Designing a minibinder for a Mesorhizobium DUF3606 protein

A protein surface that mixes charged and nonpolar side chains poses a chemical problem: covering it displaces water, and any polar group that becomes buried needs a new partner. The target here, a DUF3606 domain-containing protein from Mesorhizobium, presents such a surface on its helices.

Target sequence: MTEPGEGSSHGRIDDKQLVILLKQKTGISDAQAKRLIKAVGRDRPSLLREARIIRARAQASAPGRV

Starting minibinder, 93 residues long: SPEFDRYFRRIDRAISLAERADDPDVRRAGRRFRRVLRRLRAASSPSELIRILARAIDEVSELVESASDGPELYYLRLRAAFLDLREAAQAAQ

The predicted pose of the binder on its target:
């Protein structure tokens, strides 16, 4: 039969909740959270792990460094 | 099938998506990481998997750092798949 692309409204609701979770738990931006969910999927432990990496690398790339 | 087979399939899928990307640099990176997947499949221990993955994760992280928004999605997908395997390999030690 056809793909589950039809009626994927449940997935959109989960994505909004996951964005809120990622921002609250790790402090990444809305845009970063949306990009992670698109790339990684909806697995919360994997998303949190990736968000922490984004935070850690942002700190390592201090603005004054050349 | 070894206990890592589903992780290899996720990496394979992420590589295949990169190999079909519009951006030629993304396609070339996908082909390079295809060679990494071959090494991962040939690994004989979780320790060997972790060693190969450390290098792959560094390489893909540099690509994420320098990528524009479109290519970045492919590299983030690859890195997440590599990290999932590393976590599984660490748990298996």
């Amino acid at each position: 039969m056809t793909e589950p692309g039809e009626g994927s409204s449940h997935g959109r609701i989960d994505d909004k909740q996951l964005v809120i979770l990622l921002k609250q738990k790790t402090g990444i931006s809305d845009a970063q959270a949306k990009r992670l969910i698109k790339a990684v999927g909806r697995d919360r432990p994997s998303l949190l792990r990736e968000a922490r990496i984004i935070r850690a690398r942002a700190q390592a790339s201090a603005p004054g460094r050349v | 099938s070894p206990e890592f087979d589903r992780y290899f399939r996720r990496i394979d899928r992420a590589i295949s998506l990169a190999e079909r990307a519009d951006d030629p640099d993304v396609r070339r990176a996908g082909r390079r990481f295809r060679r990494v997947l071959r090494r991962l499949r040939a690994a004989s221990s979780p320790s060997e998997l972790i060693r190969i993955l450390a290098r792959a994760i560094d390489e893909v992280s540099e690509l994420v750092e320098s990528a524009s928004d479109g290519p970045e999605l492919y590299y983030l997908r690859l890195r997440a798949a590599f990290l999932d395997l590393r976590e599984a390999a660490q748990a298996a030690q």

Each round makes one mutation in the template, meaning the best design so far, and compares the variant with it. All structures and binding effects described here are computed, and none is measured.

1. What happens when binder Arg79, in helix 4, is mutated to Trp? The starting design has no reliably modelled position on the target, so the arginine has no known partners. Prediction: the variant scores below the template. Its placement is also uncertain, leaving no contacts to explain the cost of trading a positive charge for a large aromatic ring.

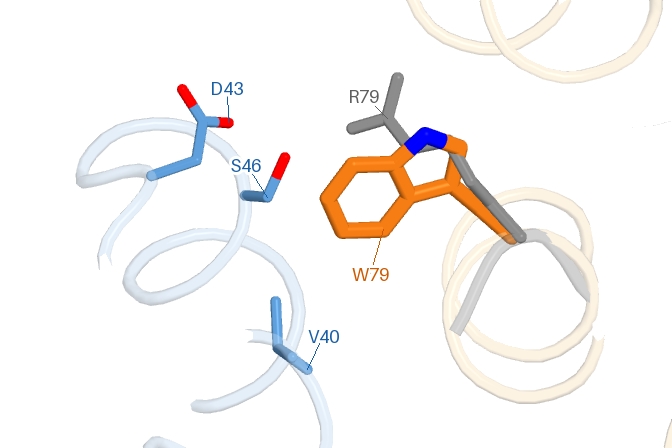
Arg79 to Trp, with the old binder overlaid on the new pose, showing the old side chain in gray, the new in orange and target Val40, Asp43 and Ser46 in blue. In every panel, a dashed line is a polar contact in that particular model; the text follows the consensus of the predictions, so the two can differ.

2. How does the design respond to Ala80 to Gly, at the next position in helix 4, whose contacts are likewise unknown? Prediction: it is a poorer predicted binder, still without a dependable placement. Glycine makes the backbone more flexible and may destabilize the helix.

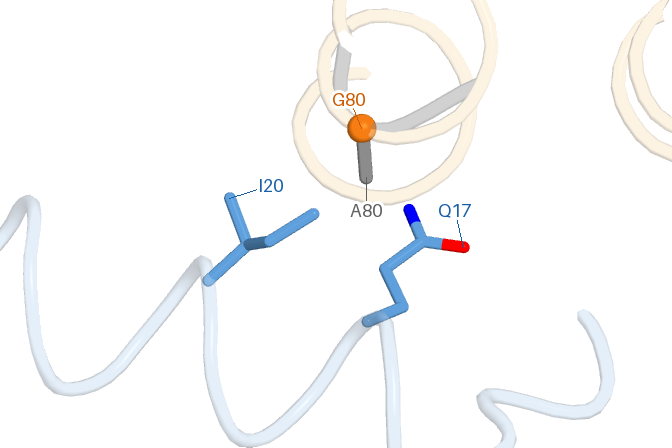
Ala80 to Gly, with the old binder overlaid on the new pose and target Gln17 and Ile20 shown.

3. What about Arg79 to Gln, which swaps the same unplaced arginine for a neutral, polar side chain? Prediction: the variant underperforms in silico, and the starting design remains the template. The complex is again uncertain. Since both an aromatic ring and an amide fare worse, arginine's charge may matter.

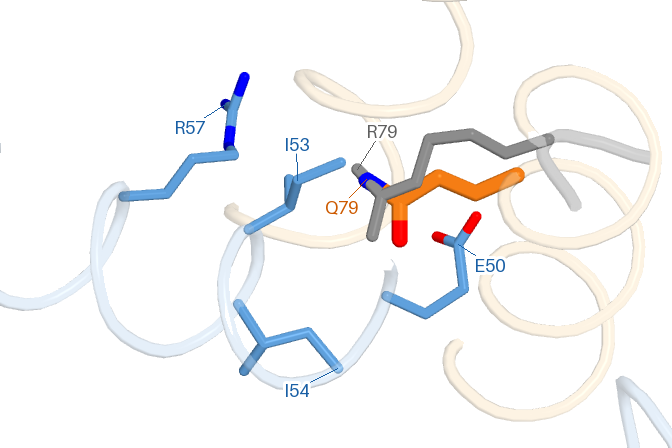
Arg79 to Gln, with target Glu50, Ile53, Ile54 and Arg57.

4. What follows from Glu72 to Gln, which keeps the shape of a helix 4 residue but removes its negative charge? No contacts can be assigned to the glutamate. Prediction: this is a better predicted binder, and it becomes the template. The complex now has a defined arrangement, in which Gln72 hydrogen-bonds to target Arg35. A neutral amide may be easier to bury than a carboxylate, although the contact alone does not explain the preference, since glutamate can also pair with arginine.

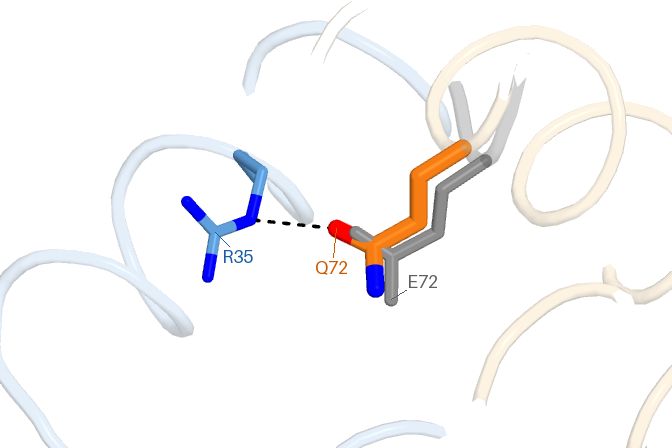
Glu72 to Gln, with target Arg35.

5. Binder Glu62, in helix 3, forms a salt bridge with target Arg57. What does Glu62 to Trp do? Prediction: the variant scores far below the template. The binder can no longer be placed with confidence, plausibly because a charge pair is lost and a bulky ring must be accommodated.

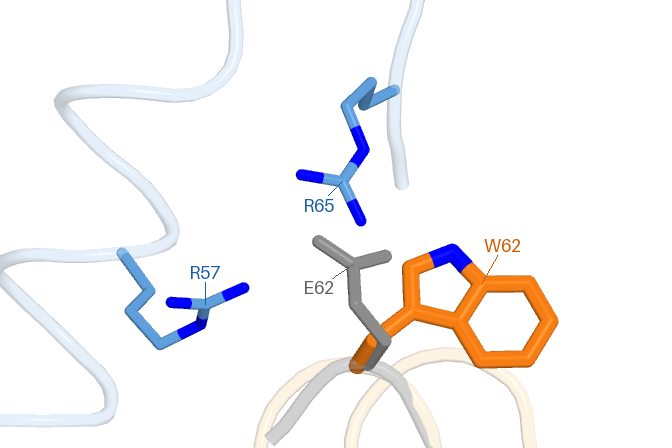
Glu62 to Trp, overlaid on the earlier design's pose, with target Arg57 and Arg65.

6. How does Glu62 to Tyr fare, replacing that same partner of target Arg57 with a ring that carries a hydroxyl? Prediction: computed affinity is lower. Tyr62 finds no lasting contact, and binder Asp58 also loses its salt bridge to Arg57. In this template, Glu62 may help hold the arginine where a neighboring acid can reach it.

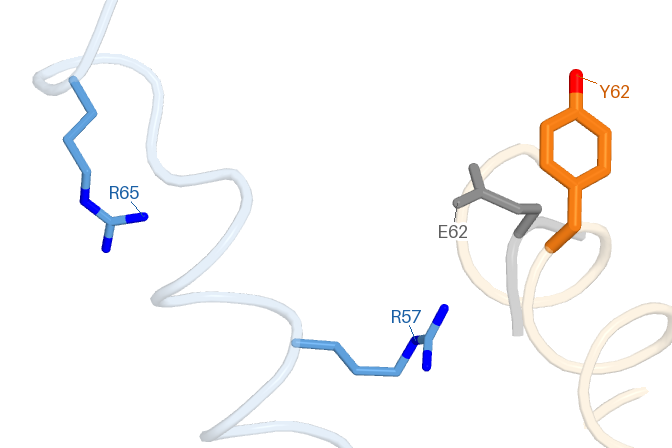
Glu62 to Tyr, with target Arg57 and Arg65.

7. In the template, binder Arg79 forms a salt bridge with target Glu50 but also lies near the positive charge of target Arg57. What is the net effect of Arg79 to Met? Prediction: the variant is a far poorer predicted binder, with no reliable docking arrangement. Methionine is long and flexible but uncharged, so the attraction to Glu50 probably outweighs any repulsion from Arg57.

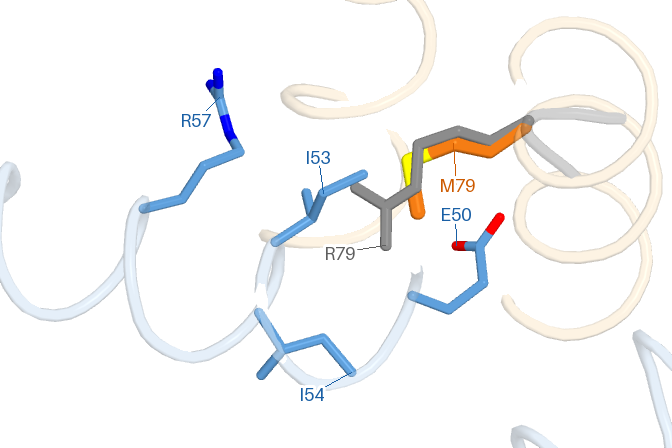
Arg79 to Met, overlaid on the earlier design's pose, with target Glu50, Ile53, Ile54 and Arg57.

8. Binder Arg77, in helix 4, only grazes target Ala39. What comes of Arg77 to Ile? Prediction: the variant underperforms by a wide margin in silico, and its position on the target becomes uncertain. So light a contact does not explain so large a loss. Isoleucine, which branches close to the backbone, may suit the helix less well.

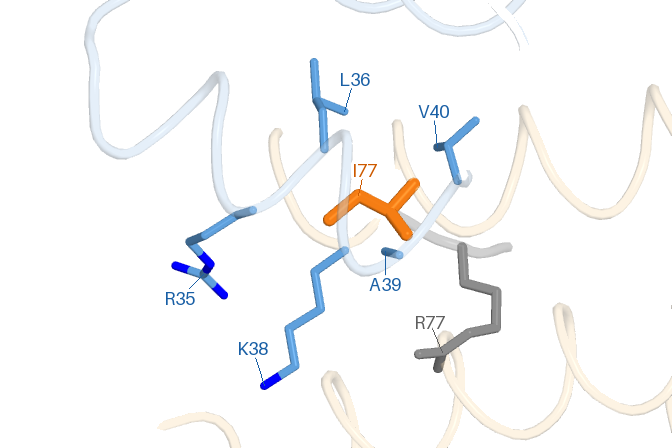
Arg77 to Ile, with target Arg35, Leu36, Lys38, Ala39 and Val40.

9. What does Arg79 to Tyr bring to the position that pairs with target Glu50 and sits near target Arg57? Prediction: modelled affinity is much lower, and no trustworthy complex emerges. Tyrosine can donate a hydrogen bond but cannot supply a positive charge. Together with the Trp, Gln and Met variants, this suggests that position 79 depends on that charge.

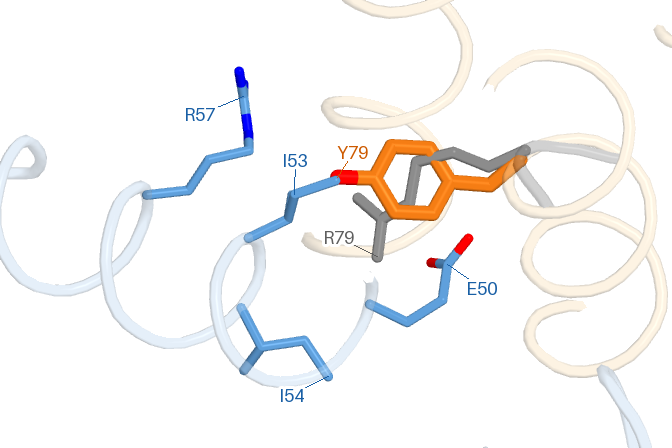
Arg79 to Tyr, overlaid on the earlier design's pose, with target Glu50, Ile53, Ile54 and Arg57.

10. What if Glu62 to Arg reverses the charge of the binder residue paired with target Arg57? Prediction: the variant scores below the template. Arg62 has no stable partner, the binder's Asp58 and Ser61 lose their contacts with Arg57, and its Leu83 leaves target Ile53. New hydrogen bonds, from binder Arg77 to the target's Ala39 backbone and from binder Asp84 to target Ser46, apparently do not offset the disruption around Arg57.

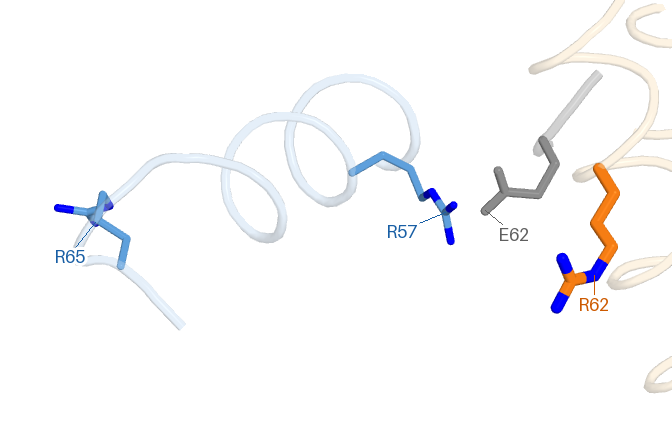
Glu62 to Arg, with target Arg57 and Arg65.

11. Binder Glu65, in helix 3, rests against target Arg57 and forms a salt bridge with it. Does it matter if Glu65 to Asp shortens the side chain by one carbon? Prediction: the variant is a far better predicted binder and takes over as the template. Asp65 keeps the salt bridge without the packing. The binder also loses the Asp58 bridge to target Arg57, Leu76 packing against target Arg35, and the Ala80 backbone hydrogen bond to target Glu50. These losses do not explain the gain, though a shorter acid may hold its partner at a smaller cost in flexibility.

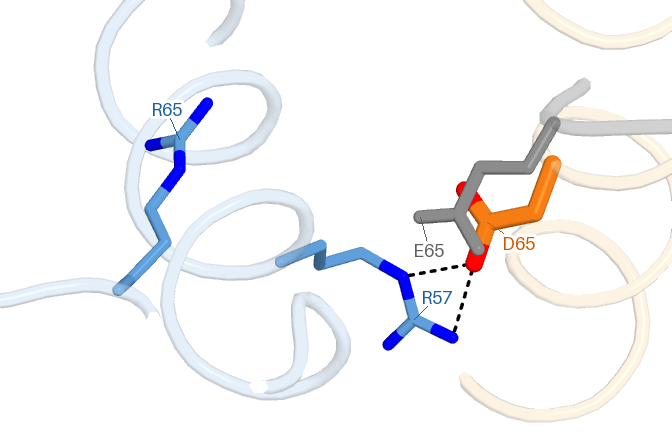
Binder Glu65 to Asp, with target Arg57 and Arg65.

12. Binder Ala81, in helix 4, has no consistent contact with the target. How does Ala81 to Arg compare? Prediction: it outperforms the template in silico and is carried forward. Arg81 hydrogen-bonds to the backbone of target Val40, although it approaches the like charge of target Arg49. Binder Arg77 now lies against target Ala39 and bonds to its backbone, while binder Ala80 settles against target Glu50. Arginine's reach probably helps seat this stretch of helix.

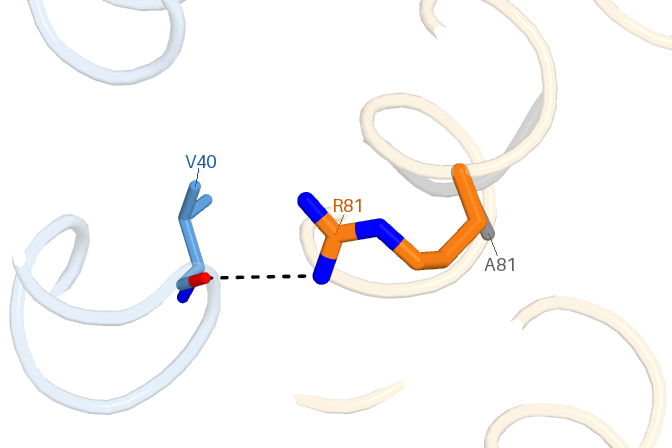
Ala81 to Arg, with target Val40.

13. Binder Asp58, in helix 3, has no persistent target partner in this template. What is the effect of lengthening it with Asp58 to Glu? Prediction: computed affinity is about the same, and the template stays. Glu58 merely brushes target Arg57, probably too lightly to matter.

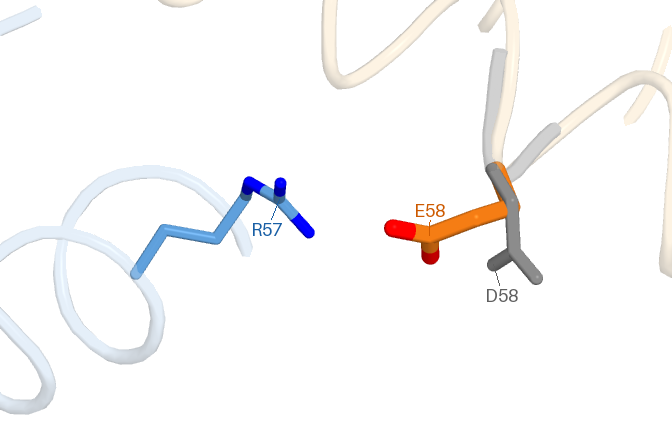
Asp58 to Glu, with target Arg57.

14. Binder Leu83, in helix 4, lies against target Arg49. What happens when Leu83 to Asn puts a polar amide in place of this nonpolar side chain? Prediction: the variant scores above the template and replaces it. Asn83 keeps the contact with Arg49 and adds a hydrogen bond to target Glu50. Binder Arg79 gains packing against target Ile53, and binder Arg81 is no longer close to the charge of Arg49. An amide seems to suit these charged surroundings, and the neighboring adjustments may contribute.

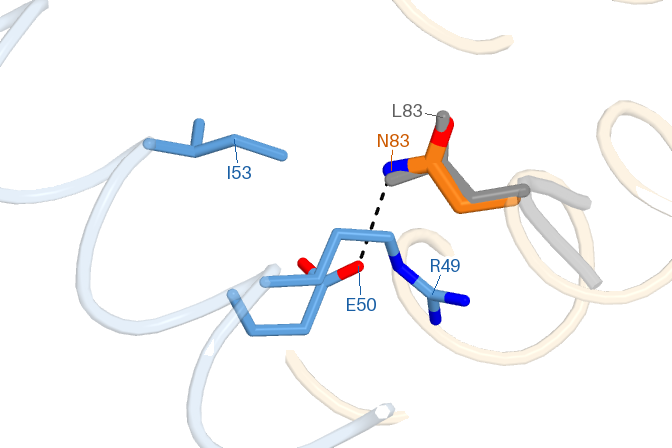
Leu83 to Asn, with target Arg49, Glu50 and Ile53.

15. Binder Ala80 nestles against target Val40 and Glu50, and its backbone hydrogen-bonds to target Arg49. What does adding a hydroxyl through Ala80 to Ser do? Prediction: the variant scores about level with the template and is not kept. Ser80 retains those contacts and adds a side-chain hydrogen bond to Arg49. That bond may only repay the cost of taking the hydroxyl out of water.

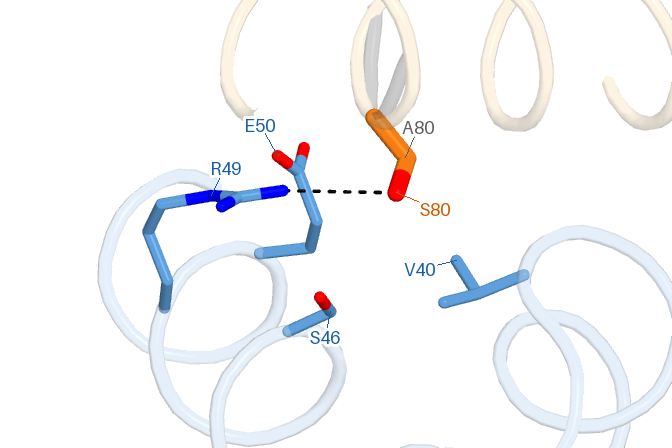
Ala80 to Ser, with target Val40, Ser46, Arg49 and Glu50.

16. In the current template, binder Glu62 makes only glancing contact with target Arg57. What results when Glu62 to Gly removes its side chain? Prediction: expected affinity is essentially unchanged, and Glu62 stays. Gly62 also just skims Arg57. The earlier losses at this position involve large replacements in a template where Glu62 forms a salt bridge, so either glycine's small size or the changed surroundings could explain the tolerance.

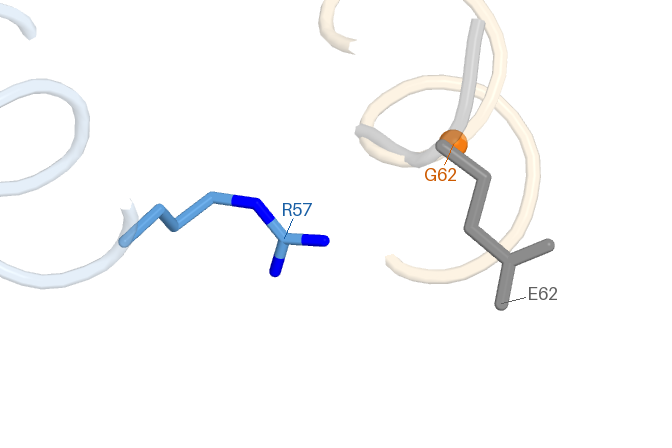
Glu62 to Gly, with target Arg57.

The best design overall is the template from round 14. It carries Glu72 to Gln, Glu65 to Asp, Ala81 to Arg and Leu83 to Asn, and it is a far better predicted binder than the start, with a confidently modelled interface.

Final sequence: SPEFDRYFRRIDRAISLAERADDPDVRRAGRRFRRVLRRLRAASSPSELIRILARAIDEVSELVDSASDGPQLYYLRLRARFNDLREAAQAAQ

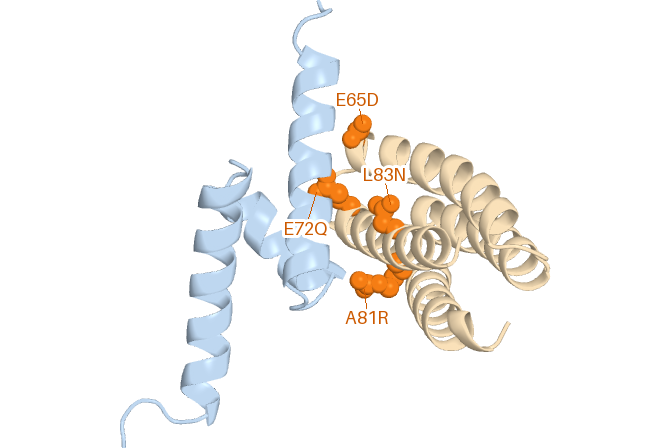
The whole final complex, with the target in pale blue, the binder in pale orange and the side chains that differ from the start as orange spheres.

The predictions favor a binder that lays helix 4 along the site and meets the target's charges with well-placed polar groups. At one end, binder Asp69 and a neutral Gln72 engage target Arg35. Binder Leu73 and Leu76 supply nonpolar packing across target Arg35, Leu36, Lys38 and Ala39, while arginines at 77 and 81 reach the target backbone at Ala39 and Val40. Target Glu50 is best served by arginine at 79 and an amide at 83, with a small alanine or serine at 80. Binder Asp84 and Glu87 pair with target Arg49, and Asp84 also bonds to target Ser46. From helix 3, Ser61 and a short acid at 65 meet target Arg57. The roles of binder positions 61, 69, 73, 76, 84 and 87 rest on modelled contacts alone, since none is mutated.

The predictions disfavor uncharged replacements for Arg79, isoleucine at 77 and glycine at 80. They also disfavor aromatic or positive residues at 62, at least while that position pairs with target Arg57. An added contact at 58 or 80 brings no clear computed benefit, so a side chain's charge, reach and fit are better guides here than the number of contacts it makes.